Design review of a minibinder against a ubiquitin-like domain-containing protein from Scenedesmaceae

Target sequence: MDLGQLEATKAAWGDERAKEIAQEEGQDCSIVLQLPDGTQHPHTFKMGATVAYVKLQVEQAYSIPMGKQKLTTSQGKTLIDPLSLADCPGITPDAACLVLVSEIGE

Starting binder, 68 residues: SRYMMKAALIYALEKWLRGFLKENGIKLSEEQIKKIAEDIADEVFRTGRHPKSRKGLEEVFEKFIAQN

Predicted complex (target, then binder):
């Protein structure tokens, strides 16, 4: 990592969080995906995985295009695709987390 | 796979970048949007660091837009 890029990265990305993400990358998170048909499907992801990656897995497993997916927690918080699960409110490795999958445009 | 993870991130960054551009009245070409999303994803995978919040993501967008 170049020094100039390191400084810009720290300013833009929150350098202290980068350390926390690296520590949690190997830690499993149990996510229960509730699909639009109401069925629930347990999955395991790494806490360092992005919400975008979760959406890709939903597309591959259930044929719901990533661009039509909206992921929300049981508390109504919409997950932000470029963020890791470690940065998502309501996602914790300590317990299974319910994540609702809805289709945008309905 | 790491390739699929990066592809998913690029797609997500393009989508969120388009929303940011619309909200702020910024016009960029399709080529510029794709390059910015790819550059950000390259940085994420090179450093292992992600934006921590919506505000952090928007600051990253502003930085990379200014570089383009």
């Amino acid at each position: 990592m170049d020094l100039g890029q390191l400084e810009a990265t720290k300013a833009a990305w929150g350098d202290e969080r980068a350390k926390e993400i690296a520590q949690e990358e190997g830690q499993d998170c149990s996510i229960v995906l509730q699909l639009p048909d109401g069925t629930q499907h347990p999955h395991t992801f790494k806490m360092g995985a992005t919400v975008a990656y979760v959406k890709l897995q939903v597309e591959q497993a259930y044929s719901i295009p990533m661009g039509k997916q909206k992921l929300t927690t049981s508390q109504g918080k919409t997950l932000i695709d470029p963020l890791s699960l470690a940065d998502c409110p309501g996602i914790t490795p300590d317990a299974a987390c319910l994540v609702l999958v809805s289709e945008i445009g309905e | 796979s790491r390739y699929m993870m990066k592809a998913a991130l690029i797609y997500a960054l393009e989508k969120w970048l388009r929303g940011f551009l619309k909200e702020n009245g910024i016009k960029l070409s399709e080529e510029q949007i794709k390059k910015i999303a790819e550059d950000i994803a390259d940085e994420v995978f090179r450093t292992g660091r992600h934006p921590k919040s919506r505000k952090g993501l928007e600051e990253v967008f502003e930085k990379f837009i200014a570089q383009n």

The binder's first helix lay across a site formed by the target's helical residues Ala52, Tyr53, Leu56, Met66 and Gly67 and its loop residues Ile80, Asp81 and Pro82. Every structure and binding effect described here was computed, not measured. Each variant carried mutations in the binder and was compared with the baseline, the best design up to that point.

The first mutation was p.Met5Tyr, in the first helix, where methionine had rested against target Tyr53. It worsened predicted binding greatly. The variant could not be placed reliably on the target, though an aromatic ring may have been too bulky here.

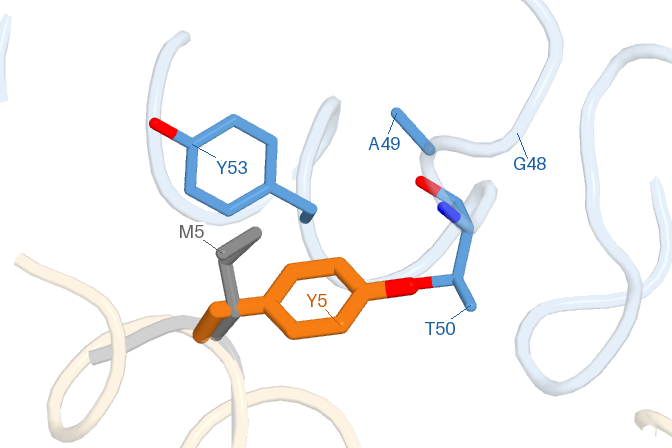
Mutation p.Met5Tyr is overlaid on the earlier pose near target Thr50 and Tyr53, with the old side chain gray, the new one orange and target residues blue. Throughout, dashed lines are the polar contacts of just the one model drawn; only those that persist from model to model count as bonds in the text.

Next, p.Ala8Trp was paired with p.Pro51Leu. Binder Ala8 had sat against target Ala52 and Leu56, while the loop proline had grazed target Pro82, Leu83 and Asp87. The variant showed reduced predicted binding. No dependable pose emerged. Tryptophan may have overfilled a space suited to alanine, but losing the rigid proline could also have mattered.

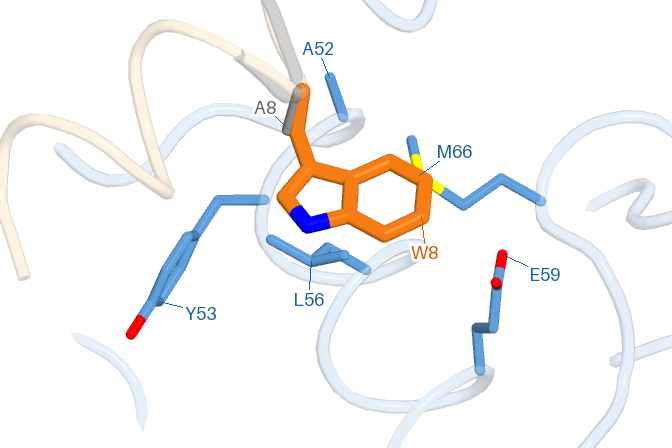
Mutation p.Ala8Trp is overlaid on the earlier pose beside target Ala52, Tyr53 and Leu56.

Another variant combined p.Met5Tyr, beside target Tyr53, with the loop mutations p.Lys52Val and p.Ser53Tyr. Both loop residues had brushed target Leu83, and the lysine also target Asp87. As a result of these mutations, predicted affinity fell sharply. The pose was uncertain, and since p.Met5Tyr had already done poorly alone, the loop changes could not be judged.

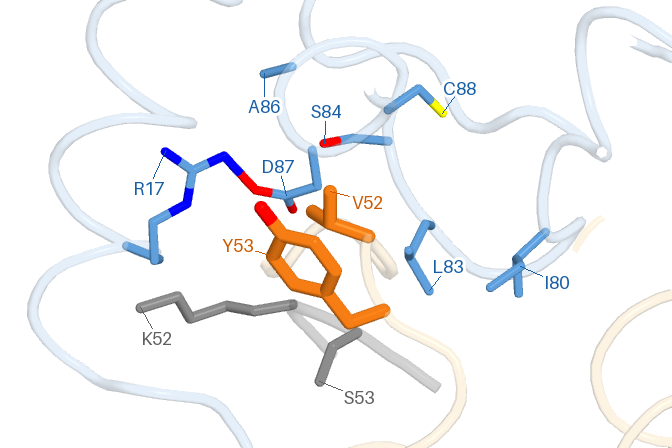
Mutations p.Lys52Val and p.Ser53Tyr are overlaid on the earlier pose near target Leu83 and Asp87.

Mutations p.Trp16Tyr and p.Lys52Arg came together. The first-helix tryptophan had leaned on target Ile80 and Pro82, and the lysine had just reached target Leu83 and Asp87. The variant was predicted to bind more strongly and became the baseline. In a shifted pose, binder Tyr16 kept both contacts and added target Asp81, while binder Ala12 gained target Pro82. Binder Arg52 met target Trp13 and Gly14 and formed a salt bridge with target Asp87, despite nearing the positive target Arg17. Either mutation could have supplied the gain.

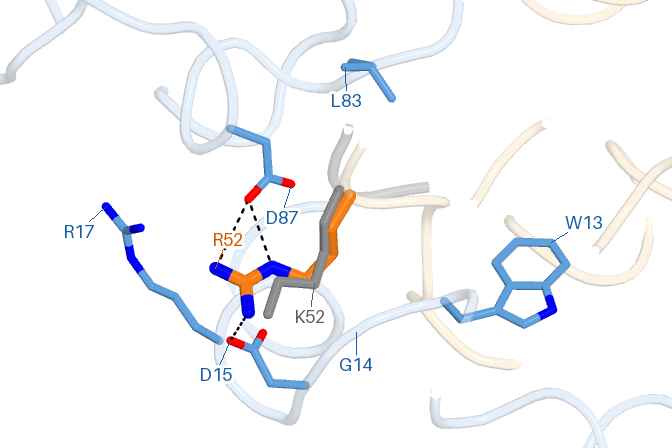
Mutation p.Lys52Arg is shown with target Trp13, Gly14, Arg17 and Asp87.

The next set was p.Ala8Met, p.Phe45Leu and p.Gly48Lys. The alanine had nestled against target Ala52 and Leu56, the second-helix phenylalanine had skimmed target Gln23, and the loop glycine had lightly met target Ala18, Lys19 and Ala22. This variant behaved in the model as a severely compromised binder. Its placement was unresolved. Crowding at binder position 8 was again plausible, but was not tested separately.

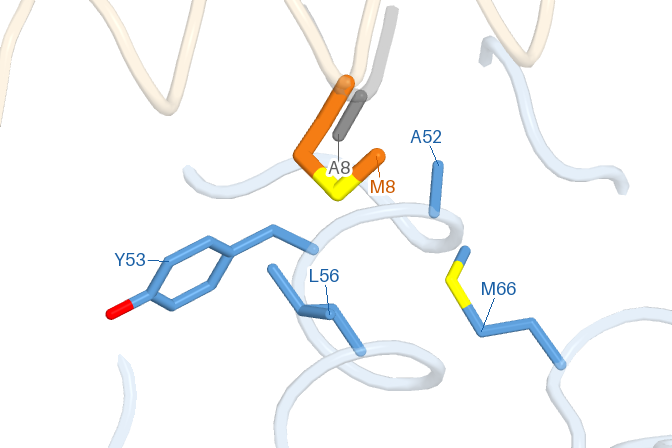
Mutation p.Ala8Met is shown with target Ala52, Tyr53, Leu56 and Met66.

Mutation p.Phe64Val changed a third-helix residue in slight contact with target Trp13. The modelled grip loosened greatly. Valine made no lasting target contact, the pose moved, and binder Ala12 lost target Pro82. The phenylalanine may have supported the binder's own core, since its marginal target contact hardly explained the loss.

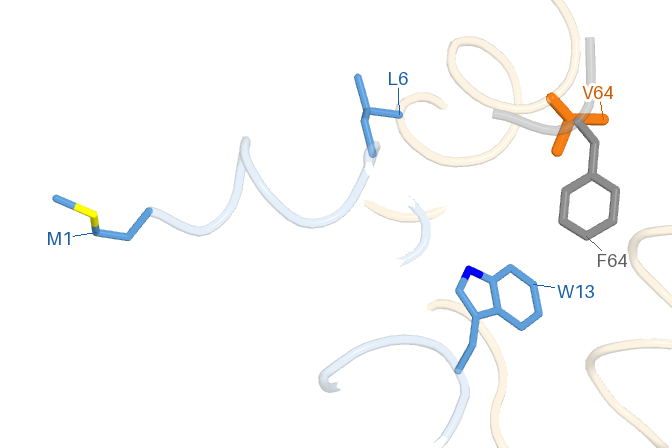
Mutation p.Phe64Val is shown with target Met1, Leu6 and Trp13.

In the binder's loop, p.His50Arg replaced a histidine that by then only grazed target Trp13, Gly14 and Ala18. This mutation improved predicted binding and was carried forward. The pose adjusted, and the arginine formed salt bridges with target Glu25 and Asp87, while packing against and hydrogen bonding to target Ser84. A long, positive side chain probably suited this acidic patch better than the shorter, mostly neutral histidine.

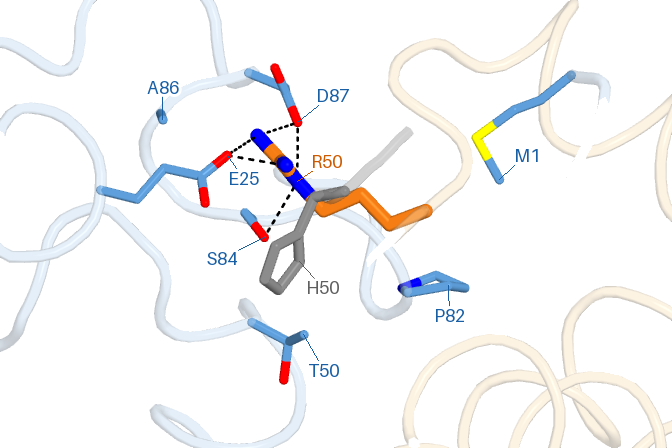
Mutation p.His50Arg is shown with target Glu25, Ser84 and Asp87.

Mutation p.Leu9Met altered a first-helix leucine seated on target Pro82. The variant showed greatly reduced predicted binding. Methionine only brushed target Thr50, and the shifted pose brought binder Arg52 near the like charge of target Arg17. Leucine's branched shape probably fitted the proline ring better than a flexible, unbranched chain.

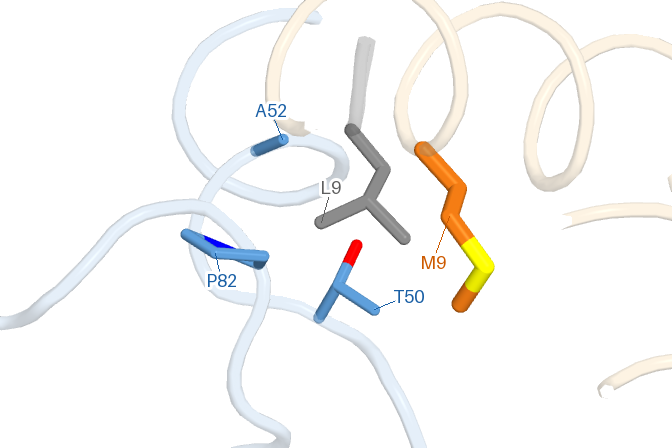
Mutation p.Leu9Met is shown with target Thr50, Ala52 and Pro82.

With p.Tyr16Glu, an acid replaced the ring that had covered target Ile80, Asp81 and Pro82. As a result, computed affinity decreased. In the altered pose, glutamate still met target Pro82 but lay close to the negative target Asp81. Charge repulsion and lost aromatic surface were both likely causes.

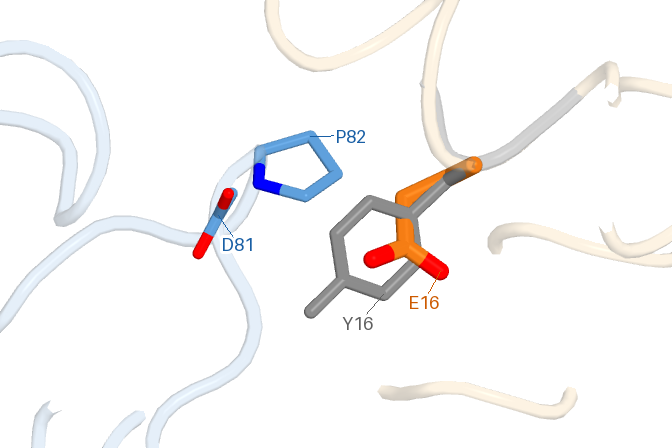
Mutation p.Tyr16Glu is shown by target Asp81 and Pro82, with the old binder overlaid on the new pose.

Mutations p.Met4Leu and p.Arg52Lys followed. The first-helix methionine had contacted target Leu56, and the arginine had paired with target Asp87. The variant was expected to bind less strongly. Both interactions survived a change of pose, but the lysine sat near target Arg17. That repulsion may have contributed, although the leucine's effect could not be separated from it.

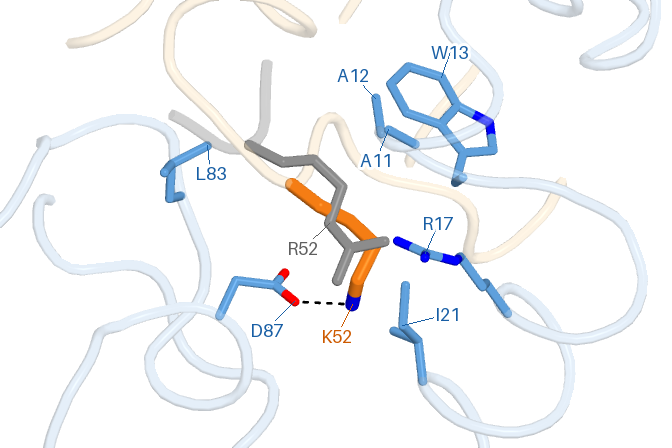
Mutation p.Arg52Lys is shown with target Arg17, Leu83 and Asp87.

In the third helix, p.Gly56Pro replaced a glycine that had scarcely reached target Met1. The variant behaved as a much poorer binder in the prediction. Proline found no stable partner, and binder Leu13 lost its contact with target Pro82. Lacking a backbone amide hydrogen, proline may have distorted the helix and disturbed neighbouring packing.

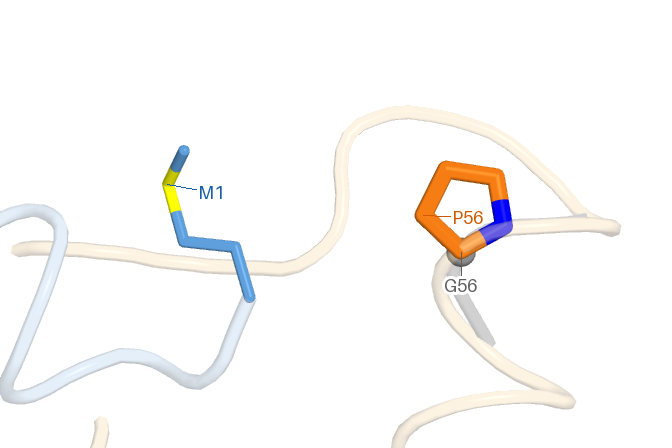
Mutation p.Gly56Pro is shown with target Met1.

Mutation p.Leu9Asp returned to the leucine lying against target Pro82. The predicted grip slackened markedly. Aspartate only skimmed target Thr50, and as the pose moved, binder Arg50 lost its contacts with target Ser84 and its salt bridge to target Asp87. A short, charged group was probably a poor partner for the nonpolar proline ring.

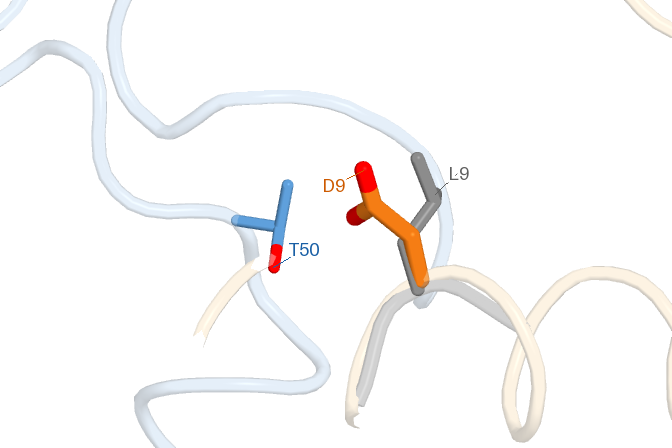
Mutation p.Leu9Asp is shown by target Thr50, with the old binder overlaid on the new pose.

Next came p.Met5Gln with p.Lys27Glu. The methionine had lain against target Tyr53, whereas the loop lysine had no persistent target contact. The pair improved predicted binding, and both were retained. Glutamine kept the contact with target Tyr53, and glutamate stayed off the interface, so the contacts did not explain the gain.

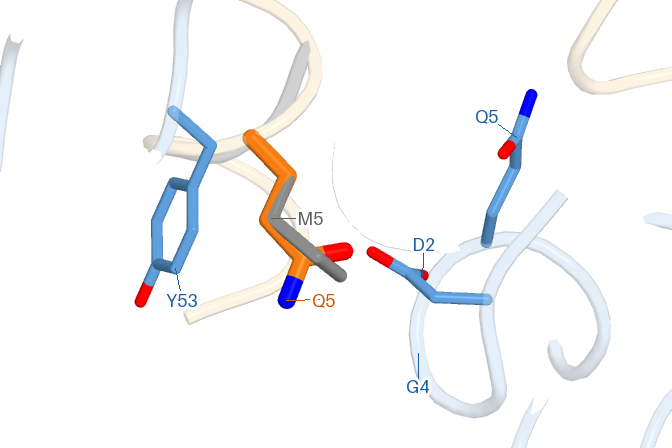
Mutation p.Met5Gln is shown by target Gln5 and Tyr53, with the old binder overlaid on the new pose.

Mutation p.Leu9Met was then combined with p.Pro51Ile. The leucine had pressed on target Pro82, and the binder's proline had lightly touched target Leu83 and Asp87. The variant showed far weaker computed binding. Isoleucine kept those light contacts, but methionine only grazed target Ala52 and Pro82, and binder Ala12 lost its packing on the latter. This was consistent with a need for leucine's shape, though the loop mutation may have contributed.

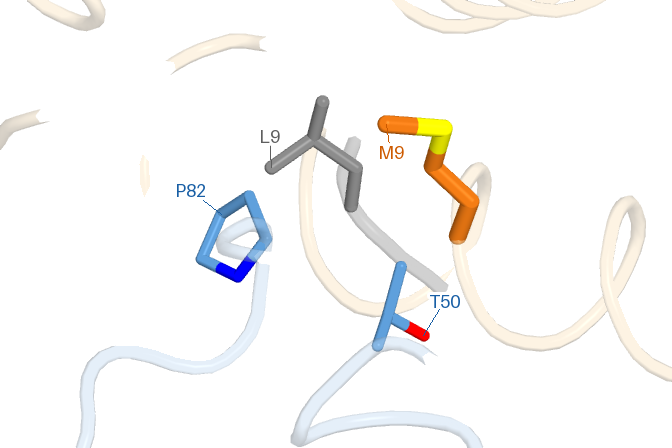
Mutation p.Leu9Met is shown with target Thr50 and Pro82.

Another variant carried p.Tyr3Met, p.Lys15Gln and p.Ile33Val. Of these helical residues, only the lysine had steadily engaged the target, forming a salt bridge with target Asp81 while lying near the positive target Lys55. With these mutations, predicted affinity increased, and all were kept. The pose shifted, and none of the new residues held a target contact. Relief of repulsion may have outweighed the lost salt bridge, but no variant isolated that change.

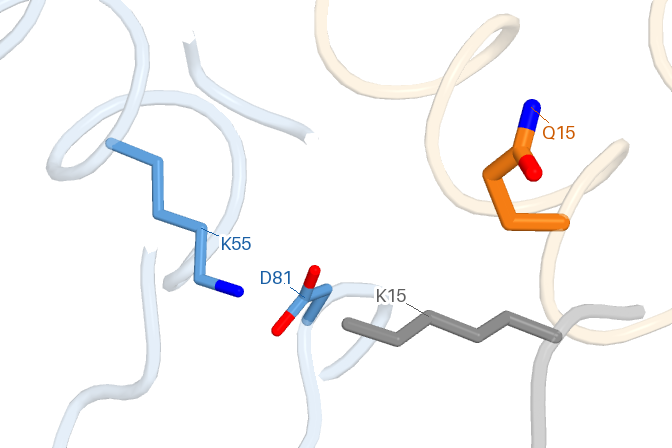
Mutation p.Lys15Gln is shown with target Lys55 and Asp81.

Mutations p.Gln5Phe and p.Arg52Tyr replaced the glutamine against target Tyr53 and the arginine paired with target Asp87. The variant was predicted to bind far less strongly. It yielded no trustworthy pose. A ring at binder position 5 may again have fitted badly, and tyrosine could not supply the arginine's charge.

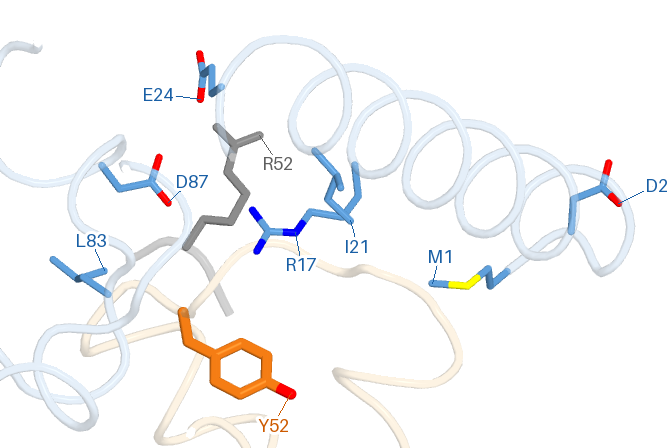
Mutation p.Arg52Tyr is shown with target Arg17, Leu83 and Asp87.

The best design carried p.Tyr3Met, p.Met5Gln, p.Lys15Gln, p.Trp16Tyr, p.Lys27Glu, p.Ile33Val, p.His50Arg and p.Lys52Arg. Its predicted binding was far better than that of the starting binder, and its interface was modelled with confidence.

Final sequence: SRMMQKAALIYALEQYLRGFLKENGIELSEEQVKKIAEDIADEVFRTGRRPRSRKGLEEVFEKFIAQN

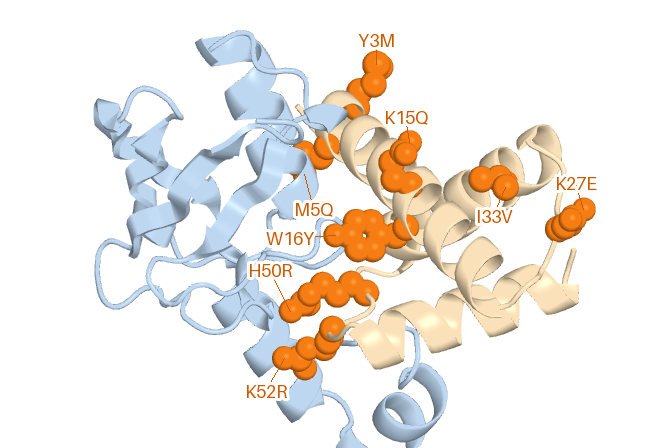
The final complex is shown with the target pale blue, the binder pale orange and side chains that differ from the start as orange spheres.

Overall, the predictions favored a close, largely nonpolar fit around target Pro82, supplied by binder Leu9, Ala12, Leu13, Tyr16 and Leu57. Leucine was preferred to methionine or aspartate at binder position 9, and tyrosine to glutamate at 16. Along the target's helical surface, binder Met4 and the small Ala8 met target Leu56, binder Gln5 met target Tyr53, and binder Tyr11 met target Met66. The target's acidic Glu25 and Asp87 favored arginines in the binder's loop, most clearly at position 50 and, on evidence from combined mutations, at 52. Neutral glutamine at binder position 15 likewise had support only in combination.

Within the binder, the predictions argued against aromatic rings at position 5, proline at 56 and shrinking Phe64 to valine, and more tentatively against large side chains at 8. The results at 56 and 64 suggested that residues with little target contact could still be needed to hold the interface in shape.